# Nanobody substitutions against a Bacillus AMP-binding enzyme

Target, an AMP-binding enzyme from Bacillus: QIKIRGYRVELGEVSNQLLEHKNVQQAVVIDQVDSNGKKFLCAYIVVDDEKVMGSIREYLAQKLPEYMIPQYFVKLEKLPLTPNGKIDRKVLPEPKLIEDDKSLN

Starting nanobody: QVQLQESGGGLVEAGGSLRLSCLGSGLSSEFNDTGWFRQAPGKEREFVASISSSGGSTNYADSVKGRFTISRDNAKNTVYLQMSSLKPEDTAVYYCAGLRYDNDIVWGQGTQVTVSS

Backbone model:
């Protein structure tokens, strides 16, 4: 659990809602901190149709309150796993924050 | 291939206004975030403003806060930068950039804005 704008957010609840979408094959939601120290949510998802990426926020908005909806969605071909089958958060690509200058790659 | 096309640049007097447009097929379906950068002669490219596709969240560089407004029209696949109270130091090539859902950044070719005193 984490706090976003004063609300407790269970990250597993968000990822579970993503997994209920028929085109979402895998999902994990993590908290991130921007350059101003503000927390936000980032969802890493594997989809079987890339067009889902453009509608996934509206889908979640029908299911979850606004503060639980991730600000960023990152499409992956597969979620990285440790040898024992857990999501390997350390190898997830960091979301690029467009405001942080082009030099941040 | 997703491409971004800027338009709306030109010559404008100090204190004036200008609206830049960034058109890209798939802007709402392929990008987490879209923004504007600018580069004046001899300077590094610097951030101006950004808008998220997922929540309407906006961010601005301190130098443009209160003068520039970023917005989007998903039906037209367009992101706008409304610039007002323009100053000569706003003179630059303005670039549209998009952060794709695969975490890659796409850049437009740029549009020149020149503010005369």
């Amino acid at each position: 659990q984490i706090k976003i704008r004063g609300y407790r957010v269970e990250l597993g609840e968000v990822s579970n809602q993503l997994l209920e979408h028929k085109n979402v094959q895998q999902a994990v939601v993590i908290d991130q901190v921007d350059s101003n120290g503000k927390k936000f949510l980032c969802a890493y998802i594997v989809v079987d149709d890339e067009k889902v990426m453009g509608s996934i926020r509206e889908y979640l908005a029908q299911k979850l309150p606004e503060y639980m909806i991730p600000q960023y969605f990152v499409k992956l071909e597969k979620l990285p796993l440790t040898p024992n089958g857990k999501i390997d958060r350390k190898v997830l690509p960091e979301p690029k924050l467009i405001e942080d200058d082009k030099s941040l790659n | 291939q997703v491409q971004l096309q800027e338009s709306g640049g030109g010559l404008v007097e100090a204190g004036g206004s200008l609206r830049l447009s960034c058109l890209g097929s798939g802007l709402s379906s392929e990008f987490n975030d879209t923004g504007w950068f600018r580069q004046a002669p001899g300077k590094e490219r610097e951030f101006v403003a950004s808008i998220s596709s997922s929540g309407g969240s906006t961010n601005y560089a301190d130098s443009v806060k209160g003068r520039f407004t970023i917005s989007r029209d998903n039906a037209k696949n367009t992101v706008y930068l409304q610039m007002s109270s323009l100053k000569p130091e706003d003179t630059a090539v303005y670039y549209c950039a998009g952060l794709r859902y695969d975490n890659d950044i796409v850049w437009g070719q740029g549009t020149q804005v020149t503010v005369s005193s």

The target site combines a helical region (Glu50 to Glu58), strand residues (Asp34, Phe40, Tyr72 to Lys75) and loop residues (Gln71, Pro93 to Glu99, Ser103). Numbering is sequential along each chain, not by an antibody scheme.

All structures and outcomes here are computed predictions, not measurements. Each round makes substitutions in the template, the best nanobody so far.

## Round 1

Problem: How does Ile105Asp in CDR3 fare?

Solution: It scores below the template. Binder Ile105 rests against target Lys96. Aspartate might pair with lysine, but no reliable pose emerges, suggesting that nonpolar contact matters more.

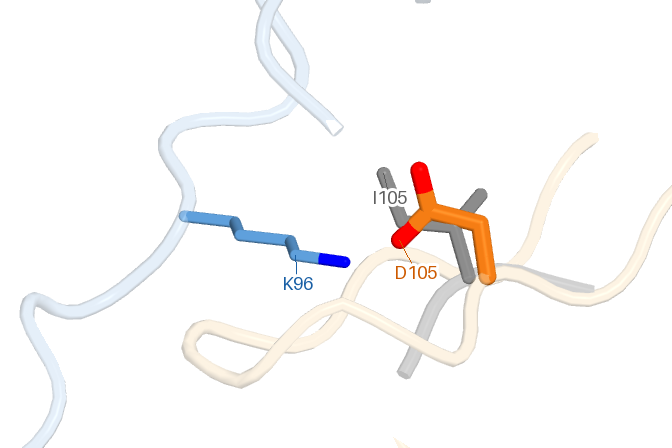
Ile105Asp overlaid on the template pose, with the old side chain gray, the new orange and target Lys96 blue. Throughout, dashed lines are the polar contacts of just the one model drawn; the description keeps to bonds found in a majority of the models.

## Round 2

Problem: What does Asn32Tyr in CDR1 do?

Solution: Predicted binding is weaker. Binder Asn32 lies against target Tyr72 and Phe73 and hydrogen-bonds to the latter's backbone. The variant cannot be placed confidently; a ring probably cannot reproduce that bond.

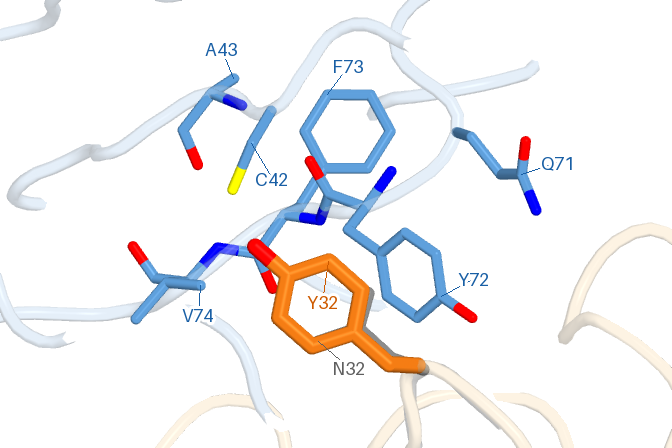
Asn32Tyr overlaid on the template pose near target Tyr72 and Phe73.

## Round 3

Problem: What about the similarly sized Asn32Asp?

Solution: The modelled interface deteriorates, leaving the pose uncertain. Aspartate keeps asparagine's shape but lacks the amide hydrogens that likely bond to the backbone of target Phe73.

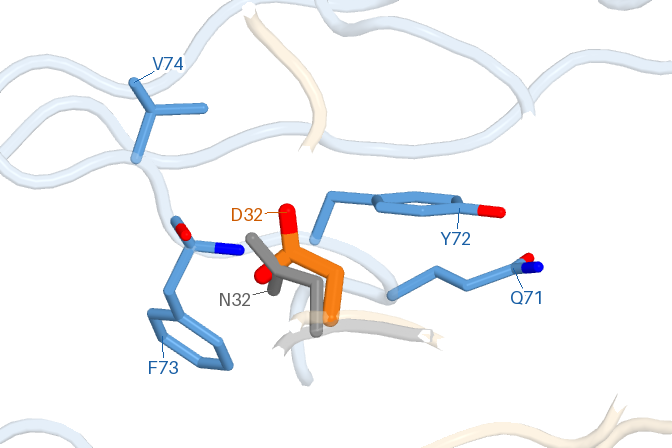
Asn32Asp overlaid on the template pose near target Gln71 to Val74.

## Round 4

Problem: How do Asn32Thr (CDR1), Ser50Asp (CDR2) and Asn103Ala (CDR3) fare together?

Solution: The variant scores below the template and has no dependable pose. Alanine cannot make binder Asn103's side-chain hydrogen bonds to the target backbone at Glu94 and Lys96. Threonine may miss target Phe73, and aspartate could repel target Glu99. These effects cannot be separated.

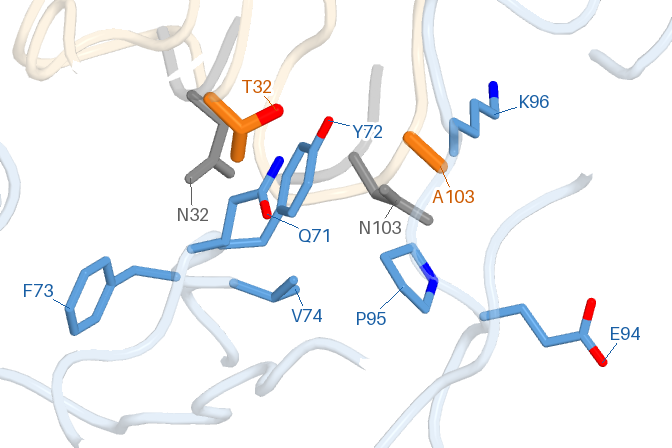
Asn103Ala and Asn32Thr overlaid on the template pose near target Phe73, Glu94 and Lys96.

## Round 5

Problem: What follows from Asn32Trp in CDR1?

Solution: This is expected to be a weaker binder. Its placement is unresolved, but the strand at target Phe73 seems to prefer a compact amide to aromatic bulk.

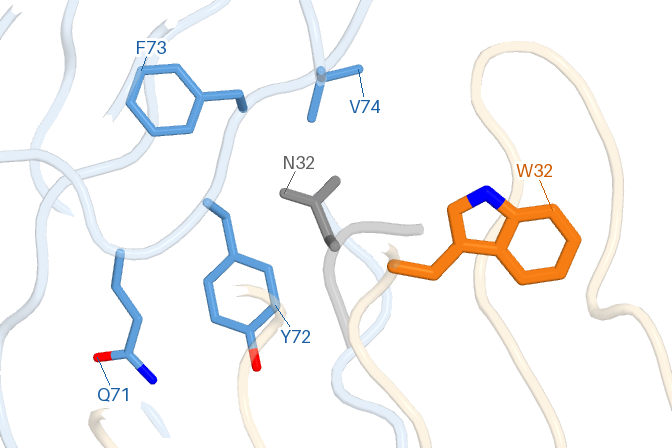
Asn32Trp overlaid on the template pose near target Tyr72 and Phe73.

## Round 6

Problem: How does Asp33Trp in CDR1 compare?

Solution: Predicted binding is weaker, with no trustworthy pose. Binder Asp33 hydrogen-bonds to target Tyr72 and touches target Ile98. Tryptophan removes the carboxylate and may crowd both.

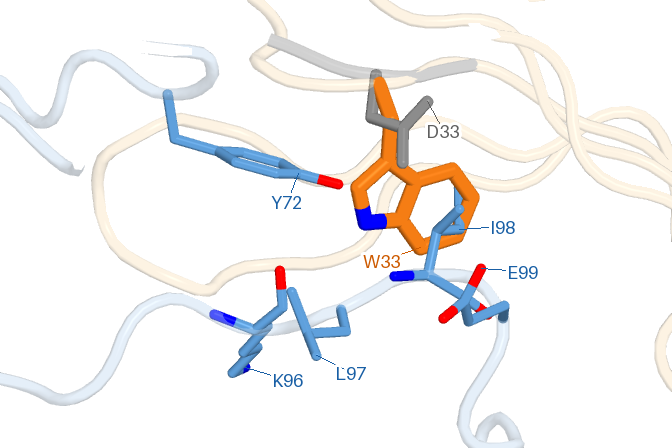
Asp33Trp overlaid on the template pose near target Tyr72 and Ile98.

## Round 7

Problem: What do Ser29Ile (CDR1), Gly55Lys (CDR2) and Gly98Lys (CDR3) do?

Solution: Together they score below the template. Binder Ser29 grazes target Met53 and Gly54, binder Gly98 grazes target Ile98, and binder Gly55 has no lasting contact. These sparse contacts and an uncertain pose leave the result unexplained.

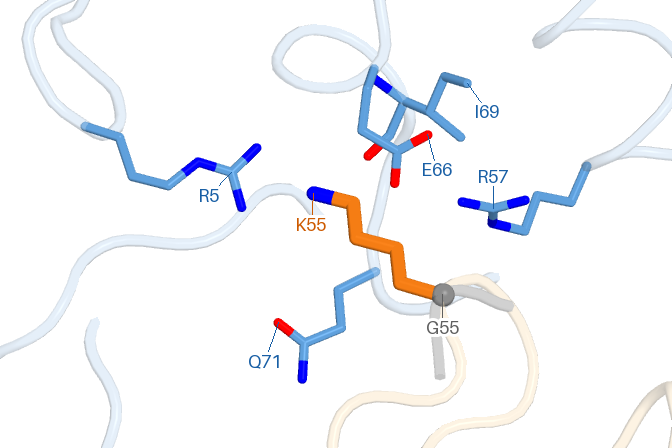
Gly55Lys overlaid on the template pose near target Arg57, Glu66 and Gln71.

## Round 8

Problem: What happens with Asn32Leu and Asp33Glu (CDR1) plus Asn103Tyr (CDR3)?

Solution: The modelled interface deteriorates, and no clear pose results. Both amides that bond to the target backbone disappear, and the acid facing target Tyr72 lengthens. Any of these could be responsible.

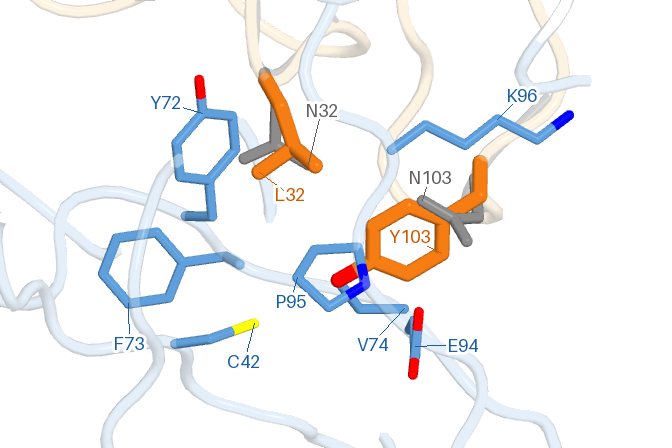
Asn103Tyr and Asn32Leu overlaid on the template pose near target Phe73, Glu94 and Lys96.

## Round 9

Problem: How does Ser53Gln in CDR2 fare?

Solution: It scores above the template and is carried forward. Both side chains only brush target Arg57, and binder Asn103 stops packing against target Lys96, so the contacts do not explain the gain.

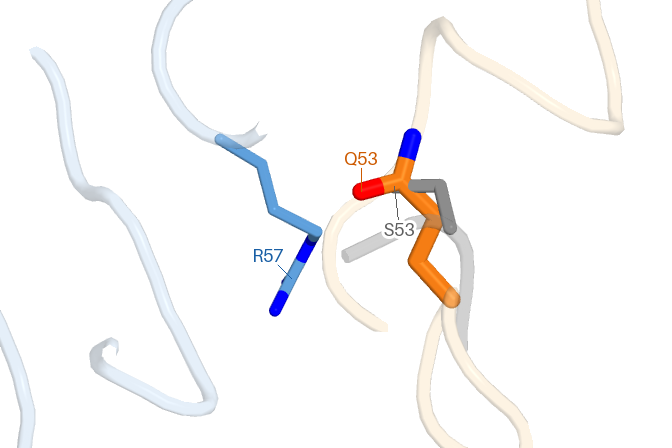
Ser53Gln beside target Arg57.

## Round 10

Problem: What does Ser57Arg in CDR2 do?

Solution: Predicted binding is stronger, and the substitution joins the template. Serine hydrogen-bonds to target Tyr72. Arginine does too, while also lying against that residue and bonding to target Gln71, so its reach probably helps. The pose shifts, parting binder Phe47 from target Ile98 and binder Trp107 from target Leu104.

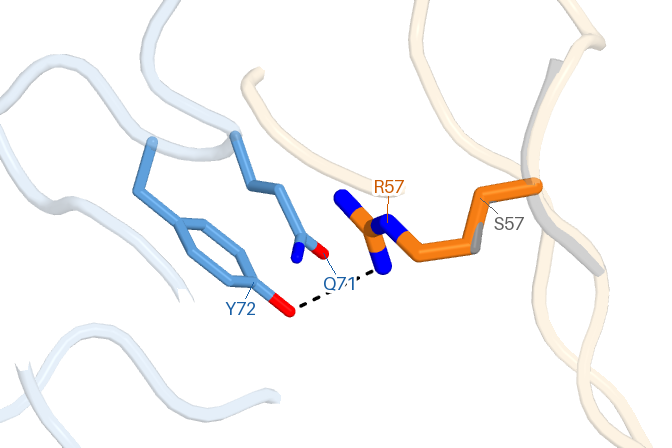
Ser57Arg near target Gln71 and Tyr72, with the old binder overlaid on the new pose.

## Round 11

Problem: How do Asp102Phe, Asn103Gly and Ile105Phe in CDR3 compare?

Solution: They score far below the template. Binder Phe102 gains packing against target Lys75, but binder Gly103 bonds to target Lys96 in place of Glu94, and binder Phe105 trades target Leu97 for Asp101 and Leu104. The shifted pose also brings binder Asp33 near the like charge of target Glu99. The new aromatic contacts apparently cannot offset this rearrangement.

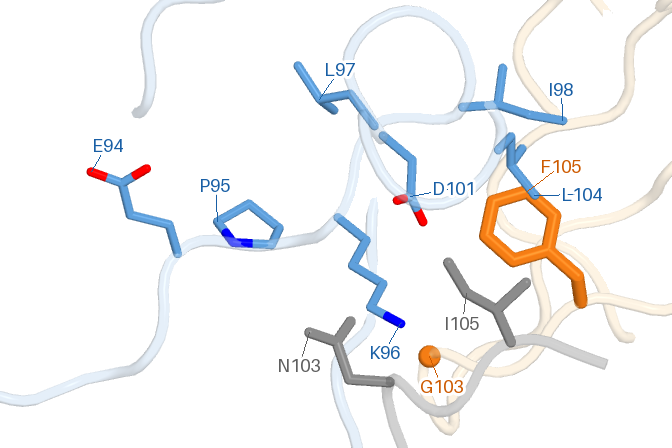
Ile105Phe and Asn103Gly near target Glu94 to Ile98, Asp101 and Leu104.

## Round 12

Problem: What follows from Gly35Asn in CDR1?

Solution: This is expected to be a much weaker binder. Binder Gly35 just reaches target Leu97. The variant has no convincing pose, perhaps because a side chain cannot fit here.

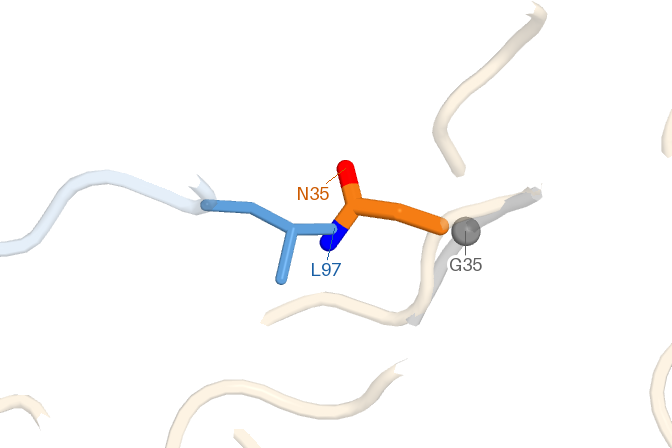
Gly35Asn overlaid on the template pose near target Leu97.

## Round 13

Problem: What happens with Ser29Arg (CDR1), Gly56Ser (CDR2) and Tyr101Phe (CDR3)?

Solution: The modelled interface improves, and all three are kept. Where serine only skims the helix, binder Arg29 forms a salt bridge with target Glu58 and bonds to the backbone of target Gly54. Binder Ser56 gains a hydrogen bond to target Gln71 as binder Arg57 loses its own, and binder Gln53 now bonds to target Arg57.

Binder Phe101 retains tyrosine's packing against target Met53 and Phe73 and its backbone bond with target Lys75, so the hydroxyl looks dispensable. The new polar contacts plausibly help, but no substitution can be credited alone.

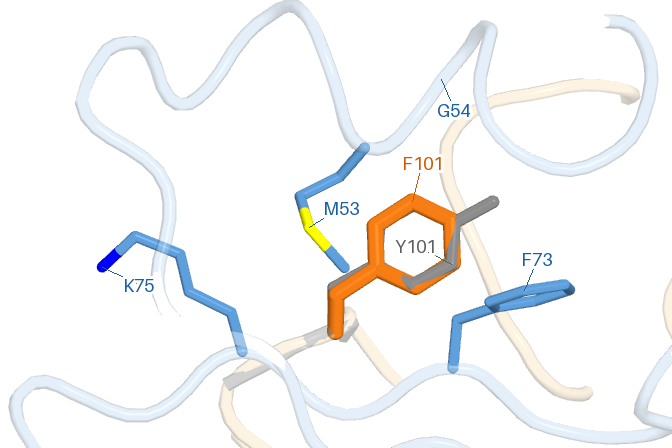
Tyr101Phe near target Met53, Gly54, Phe73 and Lys75.

## Round 14

Problem: How does Ile105Leu in CDR3 fare?

Solution: Predicted binding is much weaker. Isoleucine sits against target Leu97, which leucine hardly reaches, and binder Arg45 loses its salt bridge with target Glu99. Since the two side chains are equal in size, branching appears to matter.

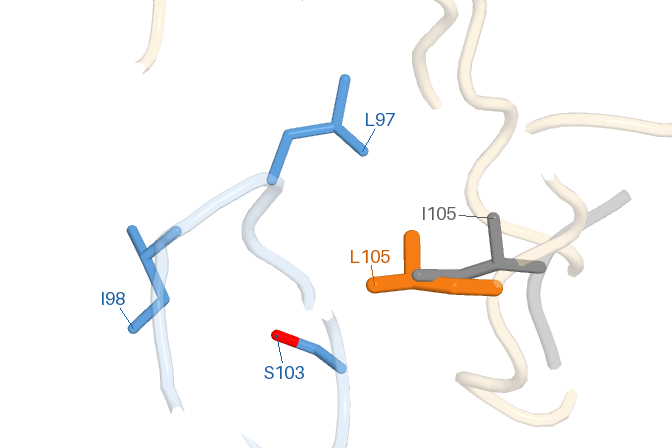
Ile105Leu near target Leu97, Ile98 and Ser103.

## Round 15

Problem: What do Arg57Gly (CDR2), Leu99Tyr and Arg100Lys (both CDR3) do?

Solution: The variant scores far below the template and cannot be positioned reliably. Glycine removes a side chain that pairs with target Asp34 and touches target Phe40, Gln71 and Tyr72. Tyrosine may overfill leucine's place against target Pro95 to Leu97, and lysine may alter the salt bridge to target Glu50. Their individual shares are unknown.

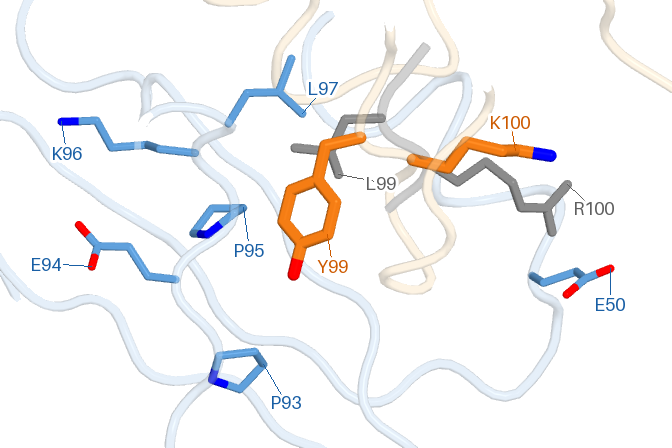
Leu99Tyr and Arg100Lys near target Glu50 and Pro93 to Leu97.

## Round 16

Problem: How do Ser52Ala and Ser54Asp (CDR2) plus Asn103Asp (CDR3) compare?

Solution: The modelled interface deteriorates sharply, with no settled pose. Both serines make only glancing contact near target Gln71. Aspartate likely cannot replace binder Asn103's bond to the backbone of target Glu94, though the serine substitutions may also contribute.

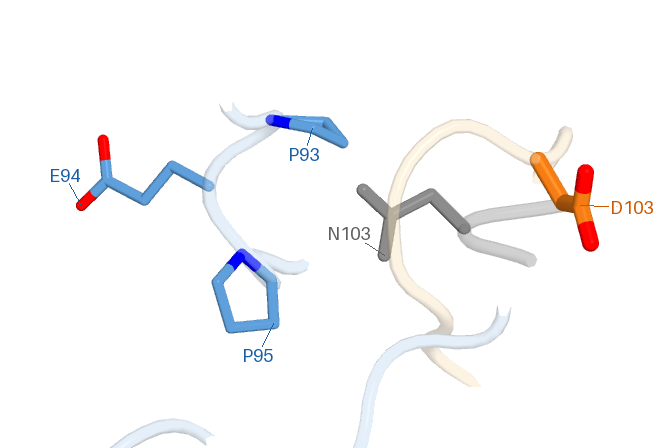
Asn103Asp overlaid on the template pose near target Pro93 to Pro95.

## Round 17

Problem: What follows from Leu99Ala in CDR3?

Solution: Predicted binding is far weaker. Leucine spans target Pro95, Lys96 and Leu97, whereas alanine reaches only the lysine. As the pose shifts, binder Phe37 leaves target Leu97 and binder Arg45 leaves target Glu99, despite new contacts with target Ile98. Leucine's bulk probably keeps this target loop aligned with the nanobody.

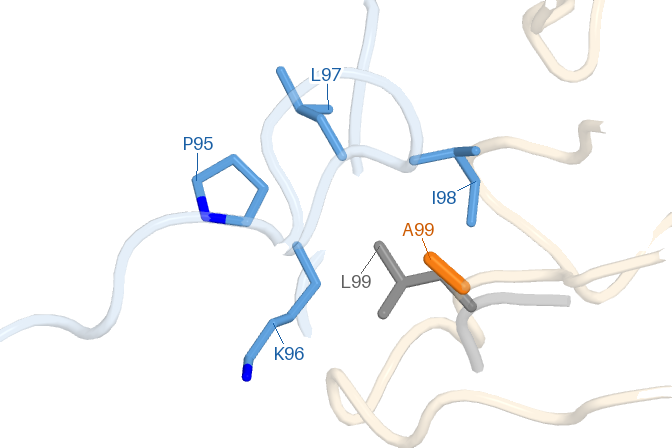
Leu99Ala near target Pro95 to Ile98.

## The best design

The round 13 design scores far above the start, carrying Ser29Arg, Ser53Gln, Gly56Ser, Ser57Arg and Tyr101Phe.

Final sequence: QVQLQESGGGLVEAGGSLRLSCLGSGLSREFNDTGWFRQAPGKEREFVASISQSGSRTNYADSVKGRFTISRDNAKNTVYLQMSSLKPEDTAVYYCAGLRFDNDIVWGQGTQVTVSS

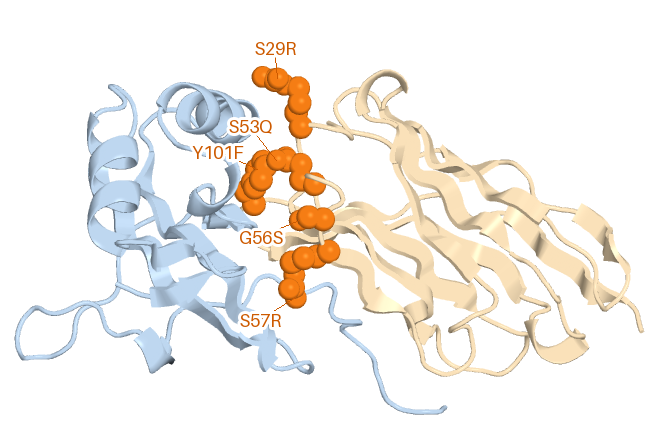
The final complex, with the target pale blue, the binder pale orange and substituted side chains as orange spheres.

## What this target wants

Around the target's strands, the predictions favor small polar side chains, binder Asn32 and Asp33, with a long, positive binder Arg57 reaching target Asp34 and Tyr72. An aromatic ring at binder position 101 covers target Met53 and Phe73. At the helix, binder Arg29 and Arg100 meet target Glu58 and Glu50, although neither is tested alone.

Along the target's loop, they favor closely fitted aliphatic side chains, binder Leu99 and Ile105, around target Leu97, and an amide at binder position 103 for the backbone of target Glu94. Framework Phe37, Arg45 and Trp107 add contacts with target Glu99.

In the binder, the predictions argue against aromatic bulk at 32 or 33, an acid at 32 or 105, enlarging Gly35, shortening Leu99, and even changing the branching of Ile105.